# Mutating a nanobody against a metallophosphoesterase family protein

The target is a metallophosphoesterase family protein from Eubacteriales, possibly a single domain of it.

Target sequence: MRLGVISDTHGVLRDEVIEKLKGCDYIIHAGDVGGKEIIDKLEGITKTFVVRGNNDKDQWGLTLPEYKEIEMDEVLIYFVHNKADIPKDLKEVDLVIYGHSHKFSNEKIDNIVYLNYMI

Starting nanobody, numbered sequentially along the chain: QVQLVESGGGLVQAGGSLRLSCAVSGRTSSPSSVGWFRQAPGKEREFVAGINLRKNRTYVADSAKGRFTISRDNAKNSVYLQMDSLKPEDTALYYCAAREYSKVFEYEDEEDYDYWGQGTQVTVSS

In silico complex, binder last:
């Protein structure tokens, strides 16, 4: 399984990012999307899951969930925009994805992988 | 095929409790997840709680957090929804649903569930 992780697009999705996401089985957008058009473009590549970021305050953005828990190929994934909103109860979660910081990080704590990633 | 039979519904006063049961049977593979959904008259069906049977991880909708608990009994092939501190707005037809393996699964998405029970009525009086 190839999982594309993106966040903080803020209304801009460059062609080079689209090209890097081609070949992913699924895409997760960890928030601060900047409009439905961004998700529509990502859905044109493959199935995309999205959570609401701090700046997703328009009518469409307010319909987005604040967090998601999804199982992909038996991997249990929790994703949310802000690291501070990660809950303490993550028993049996394999991967936590968050955005906001605009910095890559990949940490493993108590057998849970925490990923903050930008393409 | 998986068969799901709900039971334990009924009439209860506000502040009361009920335990719903979902008996899981069939000759196919065991389901990987079970969820409870509810539908009040004139409203869309909504997620209440779910359990990942492989990982024994539970999920409860925000409207039910602190009041509802989902659990399993492997010996009886059953999943339970314990409902405490019931309110009149909890009045609904409650369904259990199950999914077999899929590559991707969203616990709140009713379209990701393959099998559905016929439902059990819960009525909470004031």

All structures and binding outcomes here were predicted by a model, and none was measured experimentally.

## Round 1: lysine 55 to asparagine

Lys55, in the nanobody's CDR2 loop, lay against the target's Leu76 and Glu92 and formed a salt bridge with its Asp94. With asparagine there, the design ranked lower than the starting nanobody, which remained the working design.

The model could not place the variant with confidence. Asparagine is short and neutral, so it probably lacked both the reach and the charge to pair with Asp94.

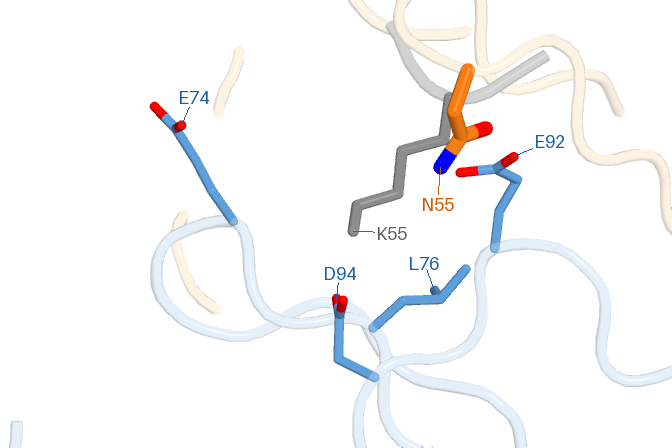
Lysine 55 to asparagine, laid onto the earlier pose, with the old side chain gray, the new one orange and the target's Glu74, Leu76, Glu92 and Asp94 blue. Each close-up shows one of several predicted models, with close polar atoms joined by dashes; the description keeps to bonds found in a majority of the models.

## Round 2: arginine 57 to threonine

Arg57, also in CDR2, rested against the target's Glu69, Leu76, Leu90, Glu92 and Val93. It formed salt bridges with Glu69 and Asp89 and hydrogen bonds to the backbone of Asp89 and Lys91. The threonine variant was far less likely to bind, by the model, and was dropped.

No reliable pose emerged. Arginine seems to have bridged a target strand and the nearby loop, a gap that a small, uncharged side chain could not span.

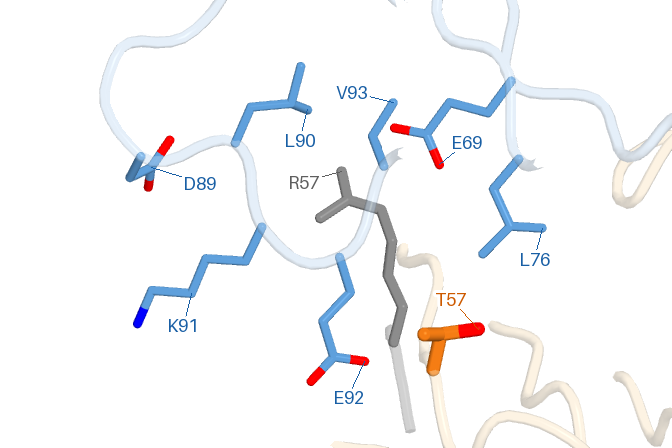
Arginine 57 to threonine, with the target's Glu69, Leu76 and the stretch from Asp89 to Val93.

## Round 3: arginine 57 to lysine and tyrosine 59 to glycine

Both of these CDR2 residues touched the target's Glu69, Arg57 through a salt bridge and Tyr59 by lying against it. The double mutant ranked below the working design and was set aside.

Its placement was uncertain. Lysine keeps the positive charge but offers fewer hydrogen bonds than arginine, while glycine removes the tyrosine ring altogether. Either change could have caused the decline.

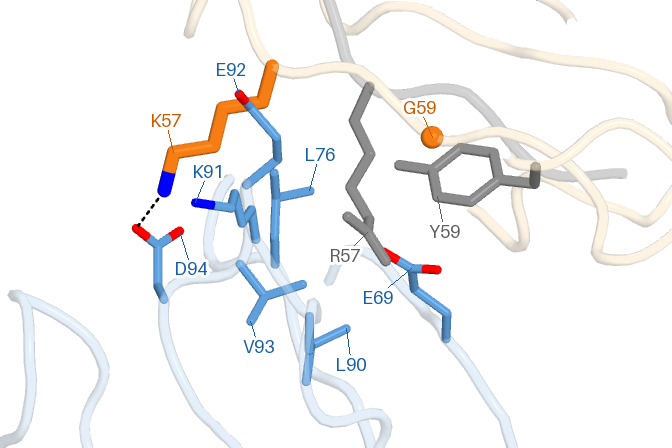
Arginine 57 to lysine and tyrosine 59 to glycine, with the target's Glu69, Leu76 and the stretch from Leu90 to Asp94.

## Round 4: arginine 57 to methionine

Alongside its polar contacts, Arg57 touched the target's hydrophobic Leu76, Leu90 and Val93. Replacing it with methionine sent the design far down the ranking, and arginine stayed.

The model found no dependable pose. Methionine is long and flexible but uncharged, which suggests that hydrophobic contact alone was not enough here.

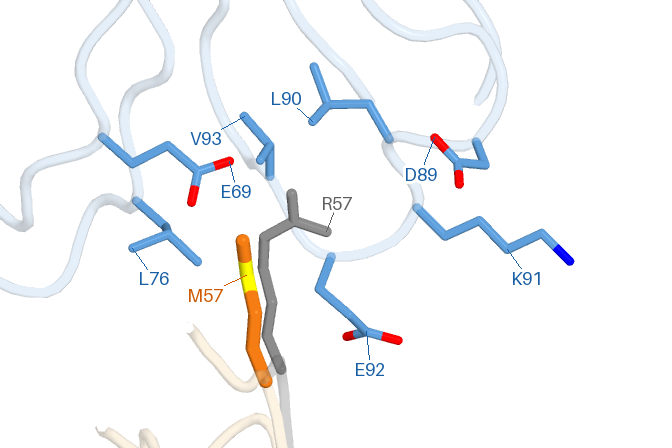
Arginine 57 to methionine, shown with target residues including Glu69, Leu76, Leu90 and Val93.

## Round 5: arginine 57 to phenylalanine and arginine 99 to tyrosine

Arg57 paired with the target's Glu69 and Asp89, and Arg99, in the nanobody's CDR3 loop, paired with its Glu71. With both replaced by aromatic residues, the variant ranked far lower and was discarded.

Its position on the target was unresolved. Losing positive charge opposite these acids is a plausible cause, but since other replacements of Arg57 had done as poorly alone, the result said little about Arg99.

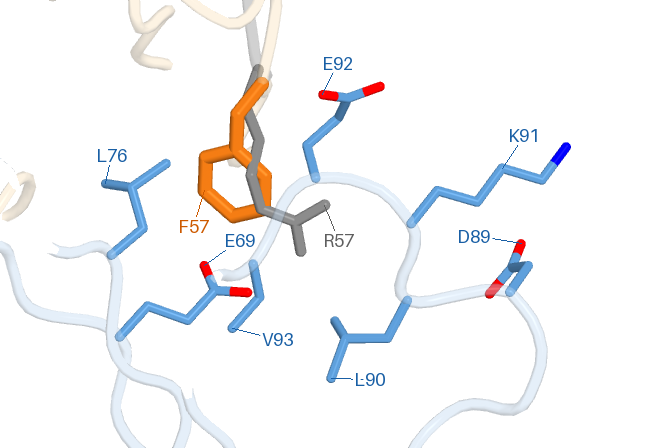
Arginine 57 to phenylalanine, with target residues including Glu69, Leu76 and Asp89.

## Round 6: arginine 54 to lysine

Arg54 in CDR2 formed salt bridges with the target's Glu71 and Glu74 and also leaned on Glu74. The lysine variant ranked about level with the working design, which was kept.

Lys54 only grazed Glu74, and the salt bridges were gone. Those pairings were apparently dispensable, perhaps because a positive charge near the acidic surface was sufficient.

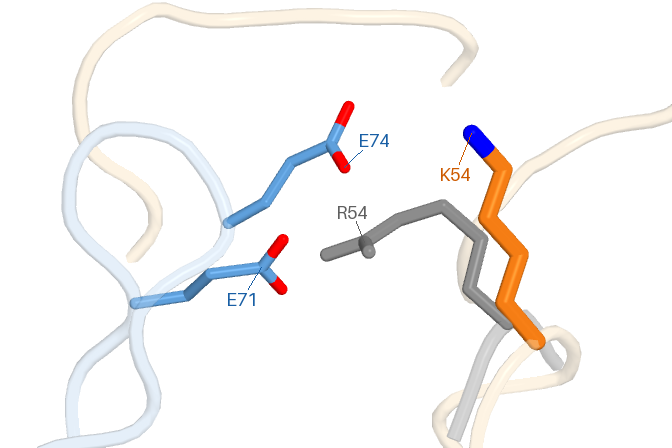
Arginine 54 to lysine, beside the target's Glu71 and Glu74.

## Round 7: arginine 57 to glutamate

This mutation reversed the charge of the residue that paired with the target's Glu69 and Asp89. By the model, binding became far less likely, so Arg57 was retained.

There was no trustworthy pose. Glutamate would probably be repelled by those acids, and it cannot donate arginine's hydrogen bonds to the backbone. Every replacement so far fitted a need for a long, positive hydrogen-bond donor here.

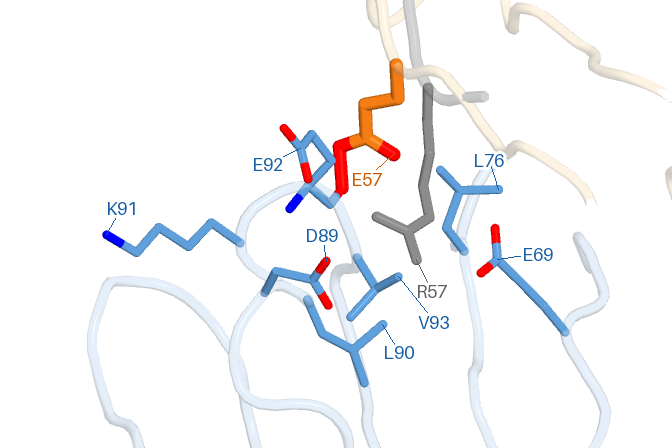
Arginine 57 to glutamate, with target residues including Glu69, Asp89, Lys91 and Glu92.

## Round 8: valine 104 to methionine

Val104 in CDR3 sat on a hydrophobic patch made of the target's Tyr26, Phe49 and Met72. Methionine left the ranking essentially unchanged and was not adopted.

Met104 touched the same residues. The patch appeared to accept either nonpolar side chain, with no reward for extra length.

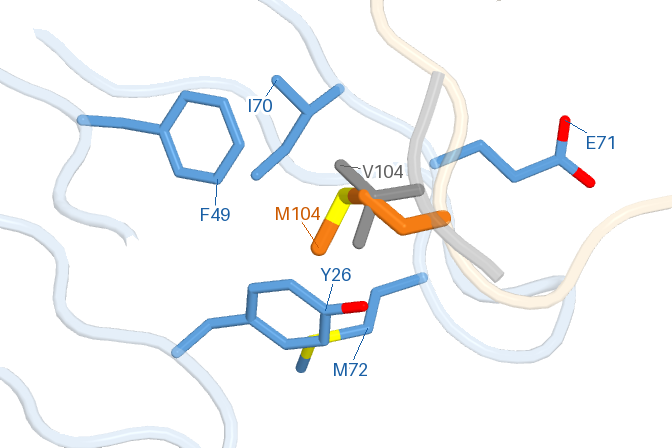
Valine 104 to methionine, with target residues including Tyr26, Phe49 and Met72.

## Round 9: tyrosine 59 to arginine, tyrosine 101 to asparagine and glutamate 106 to leucine

Tyr59 lay against the target's Glu69, and Tyr101 in CDR3 against its Glu74. Glu106, also in CDR3, touched the target's Phe49 and Ile70 and formed a salt bridge with Lys68. Together the mutations ranked lower, and none was kept.

The model was unsure where this variant sat. It had lost aromatic rings and the acid facing Lys68, but the cost could not be assigned to any one change.

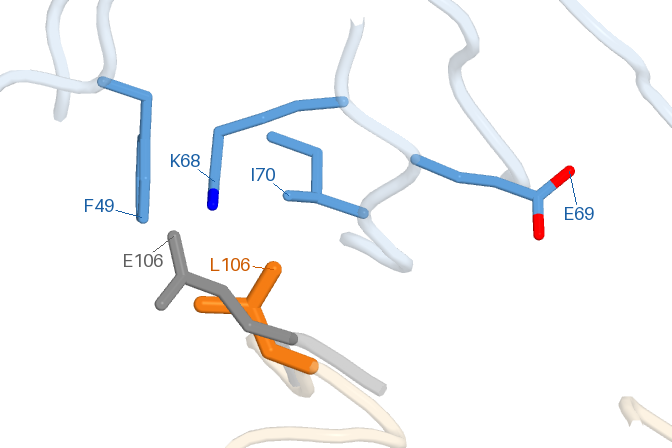
Glutamate 106 to leucine, with the target's Phe49, Lys68, Glu69 and Ile70.

## Round 10: aspartate 114 to glutamine

Asp114 in CDR3 had no lasting contact with the target. The glutamine variant ranked higher and became the working design.

Gln114 made no lasting contact either, and the nanobody's Val104 lost touch with the target's Met72, so the contacts did not explain the gain. Removing a negative charge may have eased the approach to an acidic surface, or subtly altered the CDR3 loop.

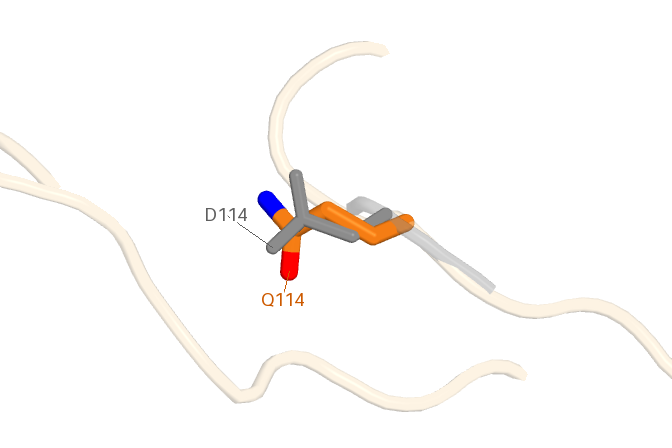
Aspartate 114 to glutamine, with no target residue close enough to be drawn.

## Round 11: lysine 55 to arginine

Lys55 still touched the target's Leu76 and Glu92 and paired with its Asp94. With arginine, the design was about as likely to bind, by the model, and the working design stood.

Arg55 kept those contacts and added a salt bridge to the target's Glu71 and hydrogen bonds to the backbone of Glu74 and Glu92. Meanwhile, the nanobody's Asn52 lost its hydrogen bond to Glu71. That trade may have offset the additions: a richer set of contacts need not rank higher.

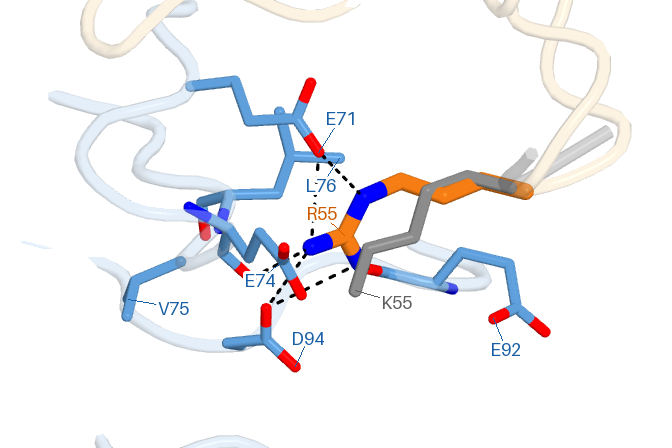
Lysine 55 to arginine, with target residues including Glu71, Glu74, Leu76, Glu92 and Asp94.

## Round 12: lysine 55 to asparagine, lysine 103 to phenylalanine and phenylalanine 105 to histidine

Lys55 paired with the target's Asp94. In CDR3, Lys103 and Phe105 made backbone-to-backbone hydrogen bonds with the target's Asp73 and Glu71, respectively. The triple mutant fell below the working design in rank and went no further.

The nanobody adopted a different pose. Asn55 only brushed the target's Glu92, Phe103 lay against its Phe49, Lys68 and Ile70, and His105 had no stable contact. Side chains can evidently influence whether a backbone pairing holds, although Asn55 had already ranked lower alone and might account for the decline.

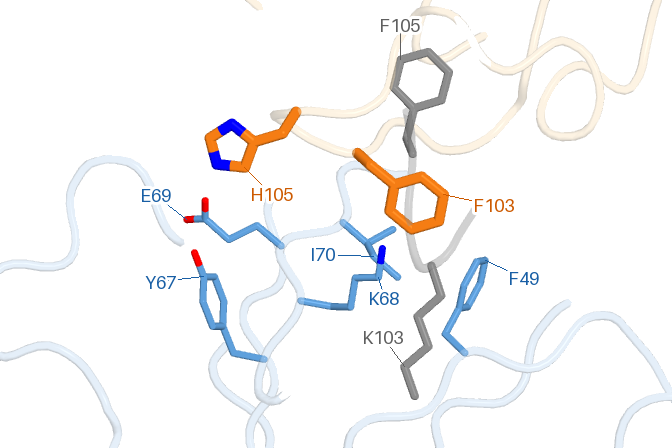
Lysine 103 to phenylalanine and phenylalanine 105 to histidine, with the old binder laid onto the new pose beside the target's Phe49 and Tyr67 through Ile70.

## Round 13: lysine 55 to arginine, aspartate 109 to asparagine and glutamate 110 to alanine

Lys55 contacted the target's Leu76, Glu92 and Asp94, whereas Asp109 and Glu110 in CDR3 had no persistent partners. This combination was more likely to bind, by the model, and all three mutations entered the working design.

Arg55 made the same contacts as in round 11, while Asn109 and Ala110 stayed free of steady contact. The nanobody's Asn52 again lost its hydrogen bond to the target's Glu71, and Arg57 lost its salt bridge to Asp89. Because Arg55 alone had made no difference, removing the acids probably contributed, separately or together with it. Weaker long-range repulsion would be one explanation.

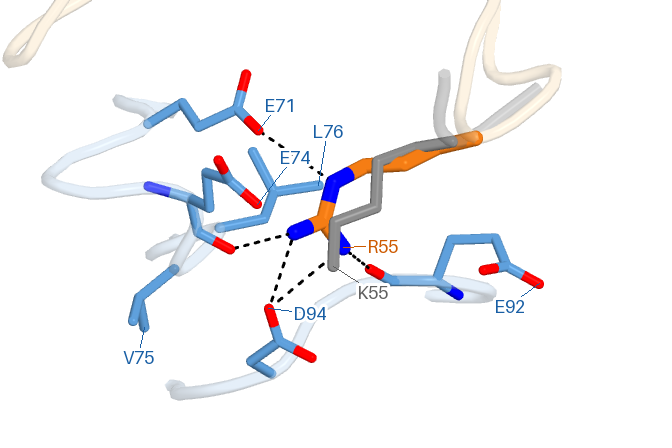
Lysine 55 to arginine, among the target's Glu71, Glu74, Val75, Leu76, Glu92 and Asp94.

## Round 14: asparagine 56 to aspartate

Asn56 in CDR2 had no consistent contact with the target. The aspartate variant ranked about the same, and asparagine was retained.

Asp56 made slight contact with the target's Lys91. That nearby positive charge may have compensated for the added acid, suggesting that the location of a charge mattered as well as its sign.

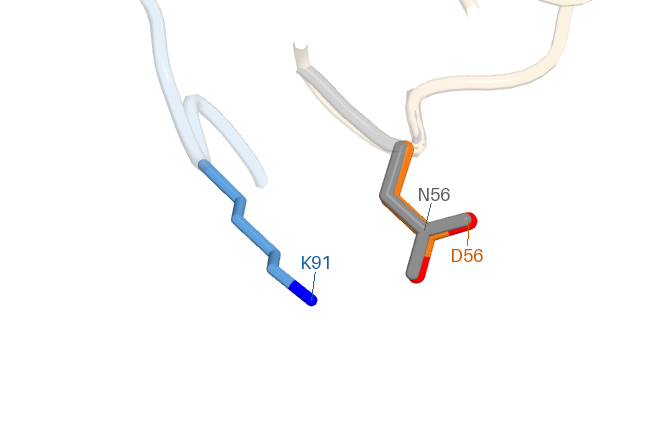
Asparagine 56 to aspartate, near the target's Lys91.

## Round 15: tyrosine 101 to tryptophan and glutamate 106 to aspartate

By this stage Tyr101 only skimmed the target's Glu74, while Glu106 touched its Phe49 and Ile70 and paired with Lys68. The double mutant ranked higher and replaced the working design.

Trp101 settled against Glu74 and formed a hydrogen bond with it. Asp106 kept the Lys68 salt bridge and the Ile70 contact but no longer reached Phe49. Tryptophan's broad ring and its donor nitrogen may have suited Glu74, with the shorter acid still serving Lys68, but neither mutation was tested alone.

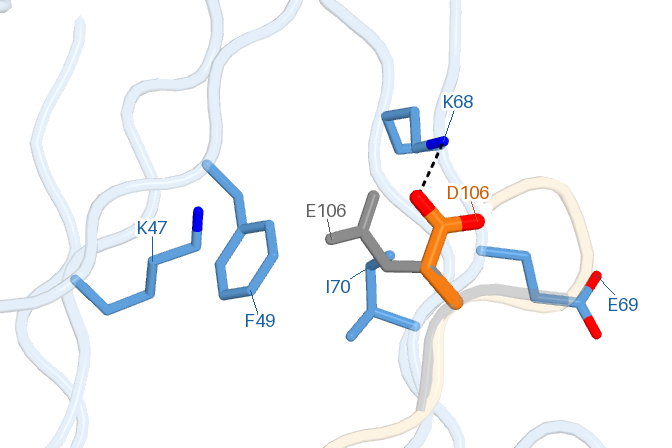
Glutamate 106 to aspartate, with the target's Lys47, Phe49, Lys68, Glu69 and Ile70.

## The final design

The round 15 design was the best overall. It ranked far higher than the starting nanobody, had a confidently predicted interface, and carried Arg55, Trp101, Asp106, Asn109, Ala110 and Gln114.

Final sequence: QVQLVESGGGLVQAGGSLRLSCAVSGRTSSPSSVGWFRQAPGKEREFVAGINLRRNRTYVADSAKGRFTISRDNAKNSVYLQMDSLKPEDTALYYCAAREWSKVFDYENAEDYQYWGQGTQVTVSS

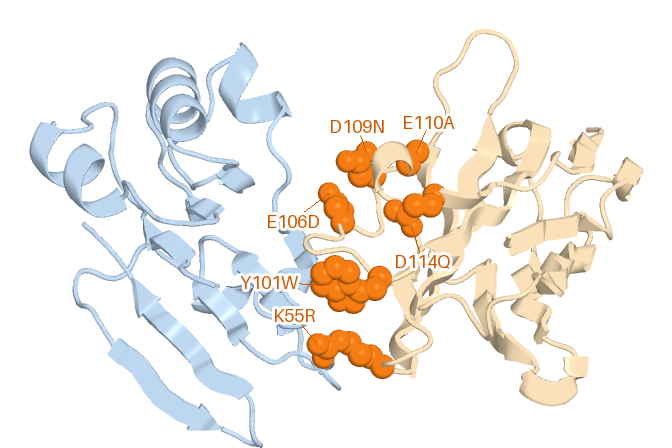
The final complex, with the target pale blue, the nanobody pale orange and the side chains that differ from the start as orange spheres.

## What this target wants from a binder

The predictions favored long, positive side chains facing the target's acidic strand and loops. The clearest case was the nanobody's Arg57, which in the final design paired with the target's Glu69 and bonded to the backbone of Lys91. Position 55 accepted lysine or arginine opposite the target's Asp94. Arg54 and Arg99 paired with its Glu71, though lysine served equally well at 54.

In CDR3, the modelled interface used backbone hydrogen bonds from Lys103 and Phe105 to the target's Asp73 and Glu71, and a nonpolar residue at 104 against its Tyr26 and Phe49. The nanobody's Tyr59 and Tyr107 covered the target's Glu69, and Trp101 met its Glu74. Acids had a place opposite the target's Lys68, which paired with the nanobody's Asp106 and Glu108.

The predictions argued against replacing Arg57, putting a short, neutral residue at 55, or combining changes that strip aromatic contacts or disturb the backbone pairing. More tentatively, they favored removing CDR3 acids that had no partner on the target.